# Reshaping a nanobody against an Hpt domain

We began with a 126-residue nanobody that, in the model, laid its CDR3 loop across the helices of an Hpt domain-containing protein from Terasakiella pusilla. Every structure and binding effect here was computed; none was measured.

Target sequence: MQDDIQNKLALMQQNFRQKLWDVASDLQTWQTADRFDDLLFLTHKYAGSAGTFGLGETSERLKEFELKLKQLPHPVSDEEAIKLYQEASALLGTEQKND

Starting nanobody, numbered sequentially along its chain: QVQLQESGGGLVQAGGSLTLSCAVSGLTSRNNVVGWFRQAPGKEREFVAAIRRGGGSTYYTDSVKGRFTISRDNAKNTVFLQMNSLKPEDTAVYYCAAEKVFIYSLIEDDEGYDYWGQGTQVTVSS

Predicted starting complex, target first:
Amino acid sequence: MQDDIQNKLALMQQNFRQKLWDVASDLQTWQTADRFDDLLFLTHKYAGSAGTFGLGETSERLKEFELKLKQLPHPVSDEEAIKLYQEASALLGTEQKND
Amino acid sequence: QVQLQESGGGLVQAGGSLTLSCAVSGLTSRNNVVGWFRQAPGKEREFVAAIRRGGGSTYYTDSVKGRFTISRDNAKNTVFLQMNSLKPEDTAVYYCAAEKVFIYSLIEDDEGYDYWGQGTQVTVSS
Repeated sequence: MQDDIQNKLALMQQNFRQKLWDVASDLQTWQTADRFDDLLFLTHKYAGSAGTFGLGETSERLKEFELKLKQLPHPVSDEEAIKLYQEASALLGTEQKND
Repeated sequence: QVQLQESGGGLVQAGGSLTLSCAVSGLTSRNNVVGWFRQAPGKEREFVAAIRRGGGSTYYTDSVKGRFTISRDNAKNTVFLQMNSLKPEDTAVYYCAAEKVFIYSLIEDDEGYDYWGQGTQVTVSS
């Protein structure tokens, strides 16, 4: 019983991590500031979801990144947006973290 | 606040046609996607078609290409699935689904969609 529950949670976490990796790969293809609002939405969404799936460090880093995005002067340039997409991609592509 | 409501299902003979509609509310993001999935009894839910708001790109699973057409009327907030040359294998409950942000690698993945309608039955008799 306890082992089955922990196995299910680990599988759910890994499935969620795979989704984050898929999103990270897509972010690397984004080339214009037109998708900046999409990045902001995804950051918020996955900050919440990561907490739900027990990825608390990932959730906190996403919350910090979301705050960074909200504080930027708007509109951002394409060049600035691409750097932010790549930063988000690296954050979402992380498999394990130490405090 | 995103809500989806399907209509247009029913019984049709093989070779016939149906048009499914999905009334969409609350989906205002620039690059949203609306898709159709279907689930036959005893089978897993599978991707059918999707349409992206930005640029109007459409996506289809191979088994429906050339027979099904997805379209979108932004003025009426409605997405349509025109199904032609229907086969008994197309019998399923069809679900409309949506996501606020288009992600290419997740377009065919039902876990990439956060908002779902209740489904509409399509039955194709032989």

In CDR3, Lys100 rested on target Phe41, Val101 against target Asp38, Phe41 and Leu42, and Ile103 against target Val23 and Asp26. Glu99 and Asp114 formed salt bridges with target Lys45, while Asn31 in CDR1 hydrogen-bonded to target Asp38. This design was our first lead, and each variant was built from the current lead and compared with it.

## 1. Gly54→Ser

So here was the deal with Gly54→Ser: it was predicted to bind far worse. Neither residue at this CDR2 position kept in touch with the target. Elsewhere, Glu99 lost its salt bridge to target Lys45 while Asp109 gained one to target Lys19. These shifts offered no clear explanation, though the loop may need glycine's flexibility.

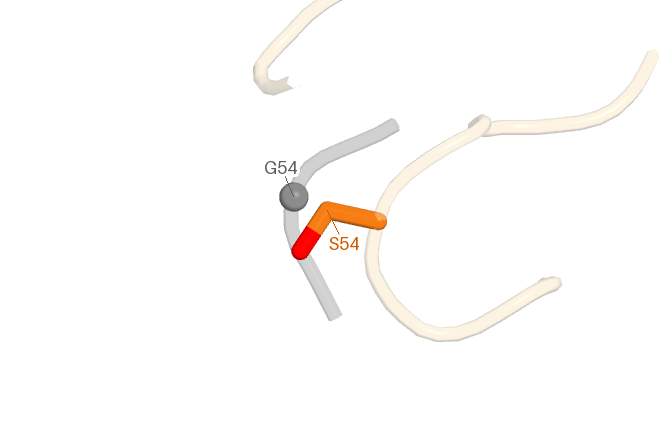
Gly54→Ser, with no target residue near enough to draw; close-ups show old side chains in gray, new ones in orange and target residues in blue. Each close-up shows one of several predicted models, with close polar atoms joined by dashes; the discussion ignores those that don't recur across predictions.

## 2. Val101→Lys + Asp114→Trp

One would expect Val101→Lys + Asp114→Trp to bind much more weakly than the current lead. The model could not place this variant reliably. Burying a charge beside target Phe41 and Leu42 could be costly, as could removing the acid that paired with target Lys45.

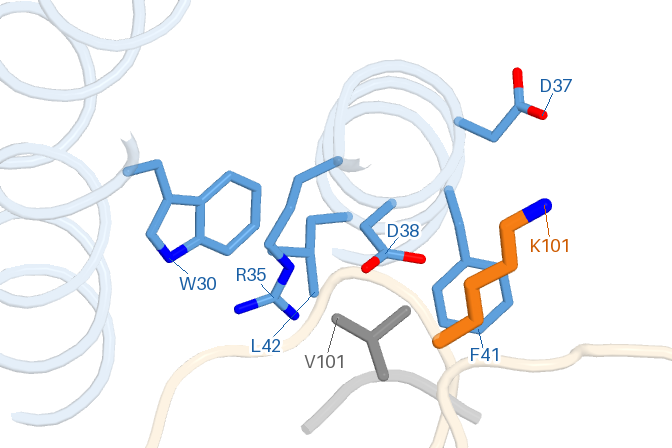
Val101→Lys, laid onto the earlier pose, near target Trp30, Asp38, Phe41 and Leu42.

## 3. Ile103→Gln + Ser105→Asn

For Ile103→Gln + Ser105→Asn, the model expected binding to fall sharply. No dependable binding arrangement emerged. Ile103 had offered a nonpolar surface to target Val23, which glutamine would probably match poorly, and Ser105 had hydrogen-bonded to the backbone of target Asp22. Either change could have mattered.

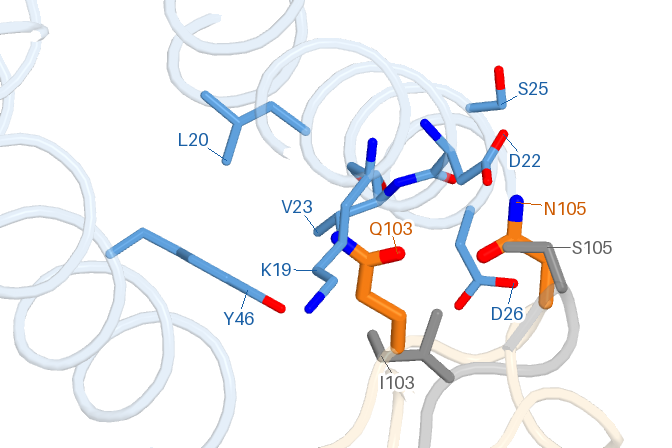
Ile103→Gln + Ser105→Asn, laid onto the earlier pose, near target Asp22, Val23 and Asp26.

## 4. Asp114→Phe

Relative to the current lead, Asp114→Phe seemed to strongly disfavor complex formation, and the model left the binder's position unresolved. Phenylalanine cannot replace aspartate's salt bridge to target Lys45. Because this substitution came alone, it suggested that the small acidic side chain mattered.

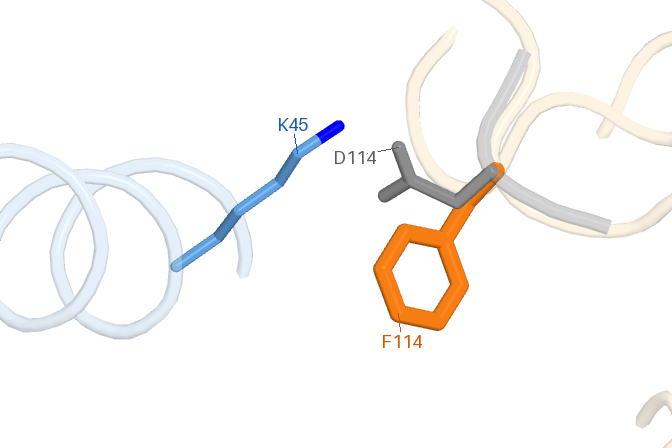
Asp114→Phe, laid onto the earlier pose, beside target Lys45.

## 5. Glu99→Gly + Val101→Ala + Phe102→Trp

With Glu99→Gly + Val101→Ala + Phe102→Trp in place, the binder was predicted to fall far short of the current lead. Its placement was uncertain. The substitutions removed an acid facing target Lys45, shortened the side chain against target Phe41 and Leu42, and added bulk near target Arg35. Their effects could not be separated.

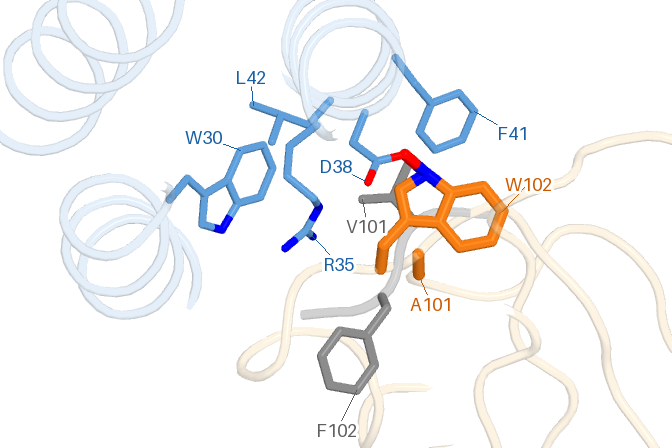
Val101→Ala + Phe102→Trp near target Trp30, Arg35, Phe41 and Leu42.

## 6. Glu99→Trp + Tyr104→Lys

The short version for Glu99→Trp + Tyr104→Lys: likely worse binding. Trp99 gave up the salt bridge to target Lys45 and merely grazed it and its neighbors. Position 104 lost its backbone hydrogen bond to target Asp26. New salt bridges from Asp109 and Glu111 to target Lys19 apparently did not compensate.

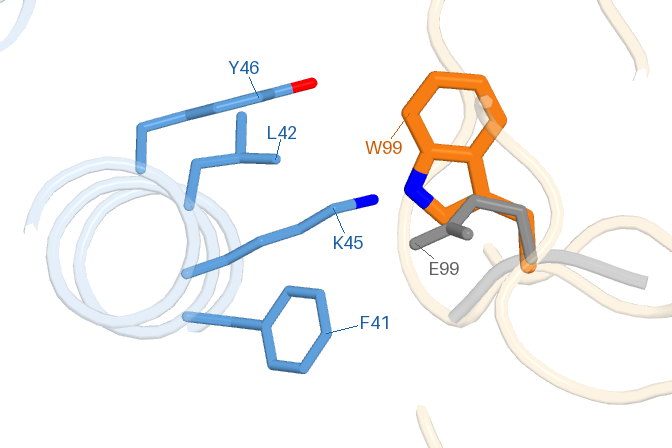
Glu99→Trp beside target Phe41, Leu42, Lys45 and Tyr46.

## 7. Phe102→Glu + Asp114→Tyr

Here was the deal with Phe102→Glu + Asp114→Tyr: predicted binding was far worse. The model found no convincing complex. Glutamate might seem suited to target Arg35, but the original hydrogen bond there had involved the backbone. Losing the pairing between Asp114 and target Lys45 could again have been enough.

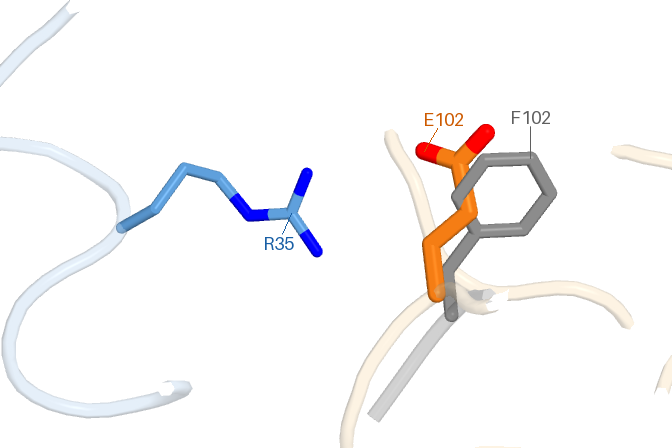
Phe102→Glu beside target Arg35.

## 8. Lys100→Gly + Ile103→Leu

One would expect Lys100→Gly + Ile103→Leu to weaken binding greatly. The binder could not be positioned with any certainty. Glycine left no side chain to cover target Phe41 and may have loosened the loop, while leucine changed the branching against target Val23 and Asp26.

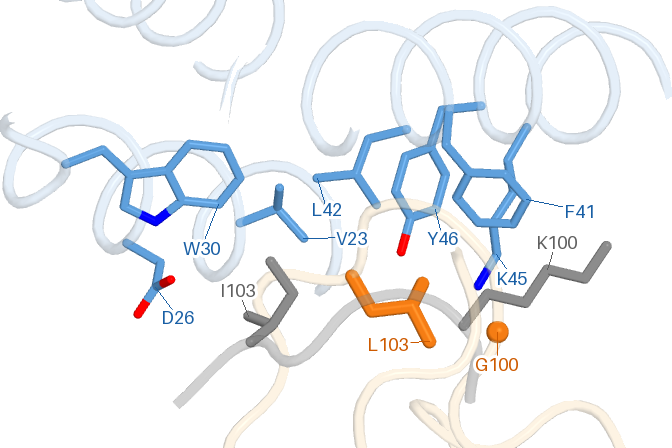
Lys100→Gly + Ile103→Leu, laid onto the earlier pose, near target Val23, Asp26 and Phe41.

## 9. Lys100→Val

For Lys100→Val, the model expected binding to rise, and this variant became the current lead. Both residues lay against target Phe41, but a compact, uncharged side chain plausibly suited the ring better. Val101 now reached target Trp30, Asn31 met target Arg35, and Glu111 formed a salt bridge with target Lys19.

Binder Arg52 no longer sat close to the like-charged target Arg35. Glu99's salt bridge and Tyr104's backbone hydrogen bond also disappeared, so neither seemed essential.

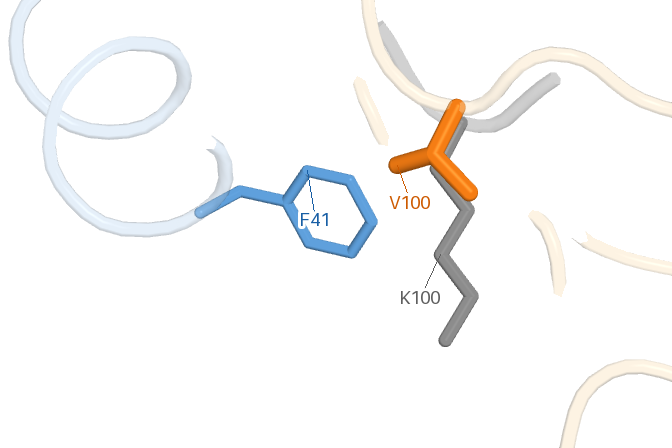
Lys100→Val beside target Phe41.

## 10. Arg30→Pro + Ser105→Asn + Leu106→Gly

Relative to the current lead, Arg30→Pro + Ser105→Asn + Leu106→Gly seemed to disfavor complex formation. Asn105 hydrogen-bonded to target Asp22, but Gly106 lost leucine's contact with target Lys19. In CDR1, position 30 went from skimming target Asp34 to skimming Asp38. Backbone hydrogen bonds from Phe102 and Glu111 also vanished, so the losses may have outweighed the gains.

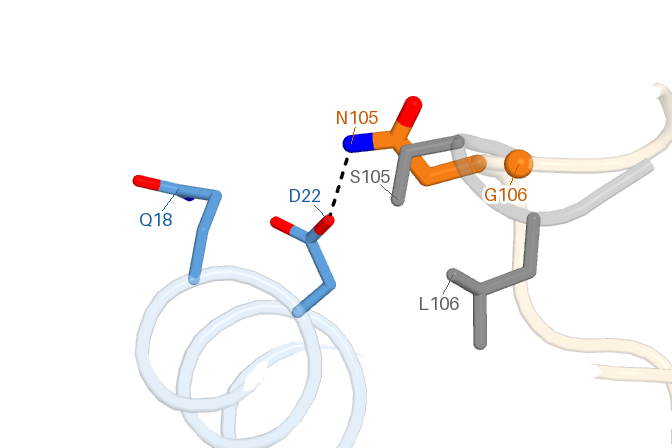
Ser105→Asn + Leu106→Gly near target Gln18 and Asp22, with the old binder laid onto the new pose.

## 11. Asn32→Ser + Val100→Lys

With Asn32→Ser + Val100→Lys in place, the binder was predicted to underperform the current lead badly. Position 32 had no lasting target contact either way. The restored lysine still touched target Phe41, but Asp114 no longer did. This fitted a preference for valine at 100, although Ser32 may have contributed.

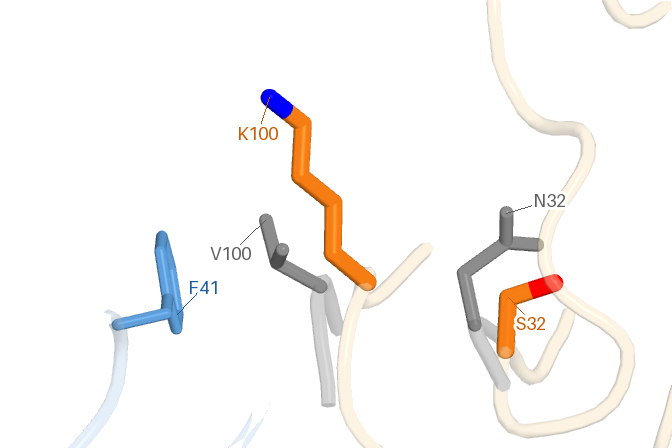
Asn32→Ser + Val100→Lys, with target Phe41.

## 12. Tyr104→Pro + Gly112→Gln

The short version for Tyr104→Pro + Gly112→Gln: likely better binding, and both were carried forward. Gly112 had only brushed target Lys45, whereas Gln112 made a backbone hydrogen bond to it and hydrogen-bonded to target Tyr46. Pro104, like the tyrosine, hardly met target Asp26, but may have stiffened the loop.

Asp109 also gained a salt bridge to target Lys19, while Phe102 and Glu111 lost backbone hydrogen bonds. Neither substitution could be credited alone.

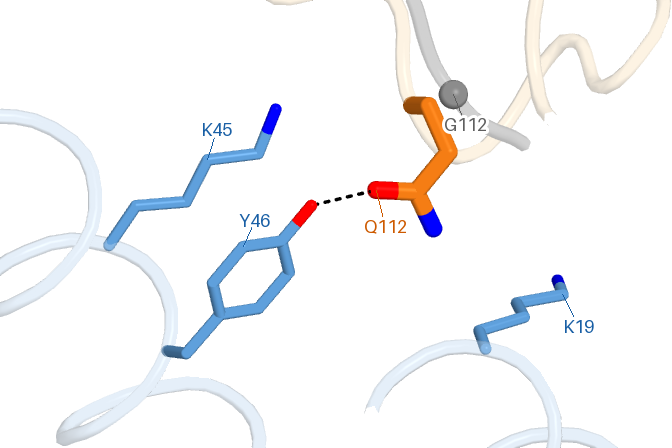
Gly112→Gln near target Lys19, Lys45 and Tyr46.

## 13. Asn31→Val + Phe102→Asp

The deal with Asn31→Val + Phe102→Asp was that it was predicted to bind worse. Asn31 had leaned on target Arg35 and hydrogen-bonded to target Asp38; valine, lacking a polar group, did neither. Asp102 regained a backbone hydrogen bond to target Arg35, which phenylalanine had by now only grazed, but that apparently fell short.

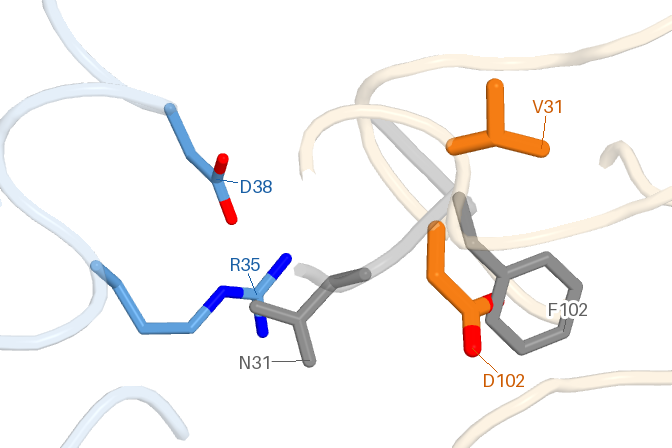
Asn31→Val + Phe102→Asp beside target Arg35 and Asp38.

## 14. Val100→Asn + Ser105→Ile + Leu106→Asp

One would expect Val100→Asn + Ser105→Ile + Leu106→Asp to bind far more weakly. The model gave no trustworthy placement. Asparagine would put a polar group against target Phe41, while isoleucine and aspartate would bring a greasy group and a like charge toward target Asp22. Any of these could have hurt.

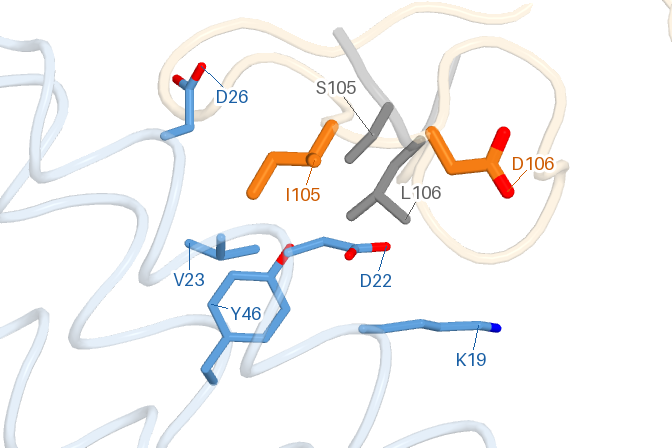
Ser105→Ile + Leu106→Asp, laid onto the earlier pose, near target Lys19 and Asp22.

## 15. Val101→Leu

For Val101→Leu, the model expected binding to drop steeply. Leucine still met target Asp38, Phe41 and Leu42 but lost Trp30, and binder Ile103 came away from target Val23. Being hydrophobic was apparently not enough: this site seemed to need valine's size and shape.

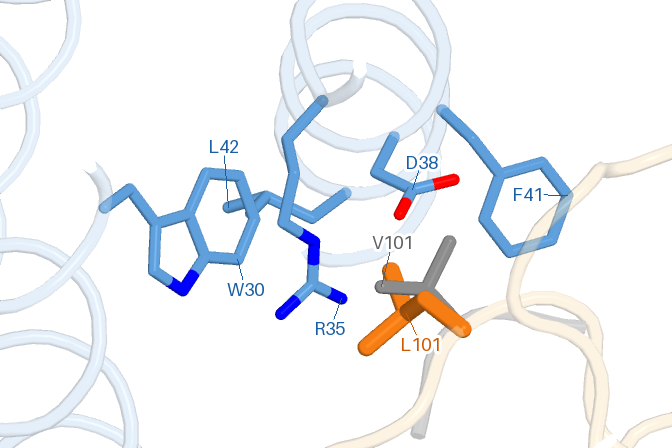
Val101→Leu among target Trp30, Asp38, Phe41 and Leu42.

## 16. Val101→Tyr + Gln112→Trp

Relative to the current lead, Val101→Tyr + Gln112→Trp seemed to disfavor complex formation heavily. Tyr101 hydrogen-bonded to target Lys45 but lost target Trp30 and Phe41, suggesting another poor fit. Trp112 kept the backbone bond to target Lys45 but lost the bond to Tyr46. Binder Arg52 also returned close to target Arg35.

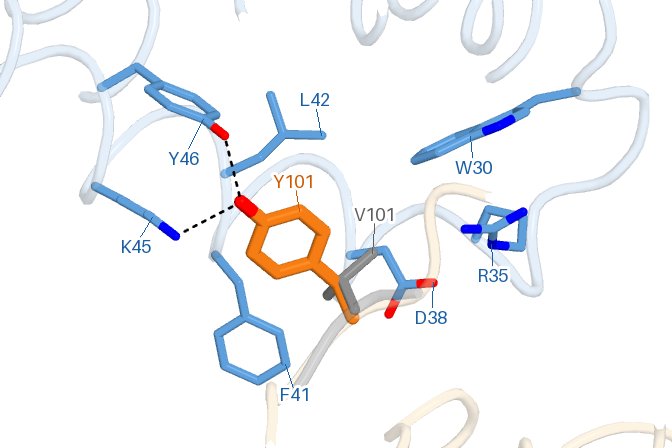
Val101→Tyr near target Trp30, Phe41, Leu42 and Lys45.

## 17. Glu99→Ala + Ser105→Arg + Glu111→Phe

With Glu99→Ala + Ser105→Arg + Glu111→Phe in place, the binder was predicted to outperform the current lead, and all three were kept. Phe111 traded a salt bridge with target Lys19 for broad contact with target Phe16, Lys19, Lys45, Tyr46 and Ser49, plus a backbone hydrogen bond to Lys45. Aromatic rings and lysine stems suit phenylalanine, making this a plausible, though unisolated, source of the gain.

Arg105 lay against target Asp22, as serine had, and position 99 remained without steady contact. Gln112 lost its hydrogen bond to target Tyr46.

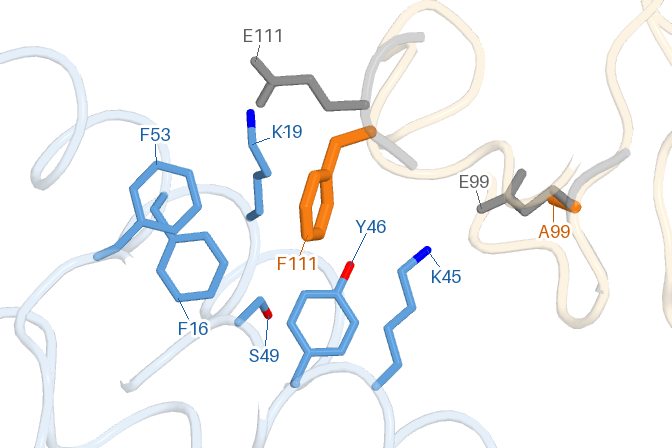
Glu99→Ala + Glu111→Phe, with target Phe16, Lys19, Lys45, Tyr46 and Ser49.

## What this target wants

That last variant was the best overall, carrying Glu99→Ala + Lys100→Val + Tyr104→Pro + Ser105→Arg + Glu111→Phe + Gly112→Gln. It was predicted to bind far better than the start, with a confidently modelled interface.

Final sequence: QVQLQESGGGLVQAGGSLTLSCAVSGLTSRNNVVGWFRQAPGKEREFVAAIRRGGGSTYYTDSVKGRFTISRDNAKNTVFLQMNSLKPEDTAVYYCAAAVVFIPRLIEDDFQYDYWGQGTQVTVSS

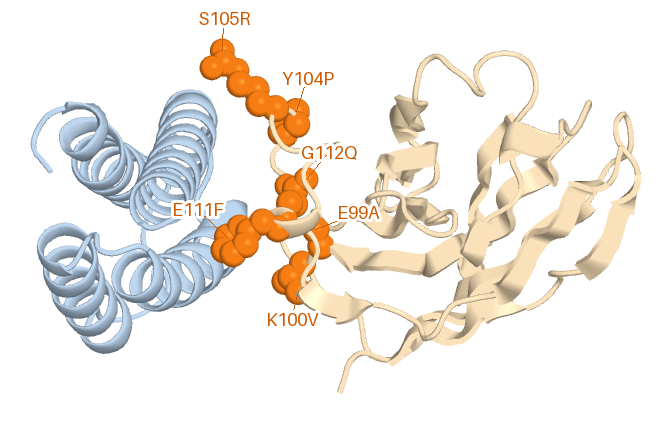
The whole final complex, with the target pale blue, the binder pale orange and side chains that differ from the start as orange spheres.

The predictions favored a compact hydrophobic center: binder Val100 on target Phe41, and Val101 against target Trp30, Phe41 and Leu42. They also favored binder Asp114 opposite target Lys45. These preferences had the clearest support, each from a lone substitution.

With less certainty, they favored nonpolar Ile103 against target Val23, Leu106 along target Lys19, and an aromatic ring at 111 by target Phe16 and Tyr46. Around these, the best design placed polar partners: binder Arg30 with target Asp34, Asn31 with target Asp38, Asp109 with target Lys19, and Gln112's backbone with target Lys45.

The predictions argued against enlarging Val101, putting polar or charged groups in the hydrophobic center, or swapping Asp114 for an aromatic residue. They also favored keeping Gly54, even though it made no steady contact with the target.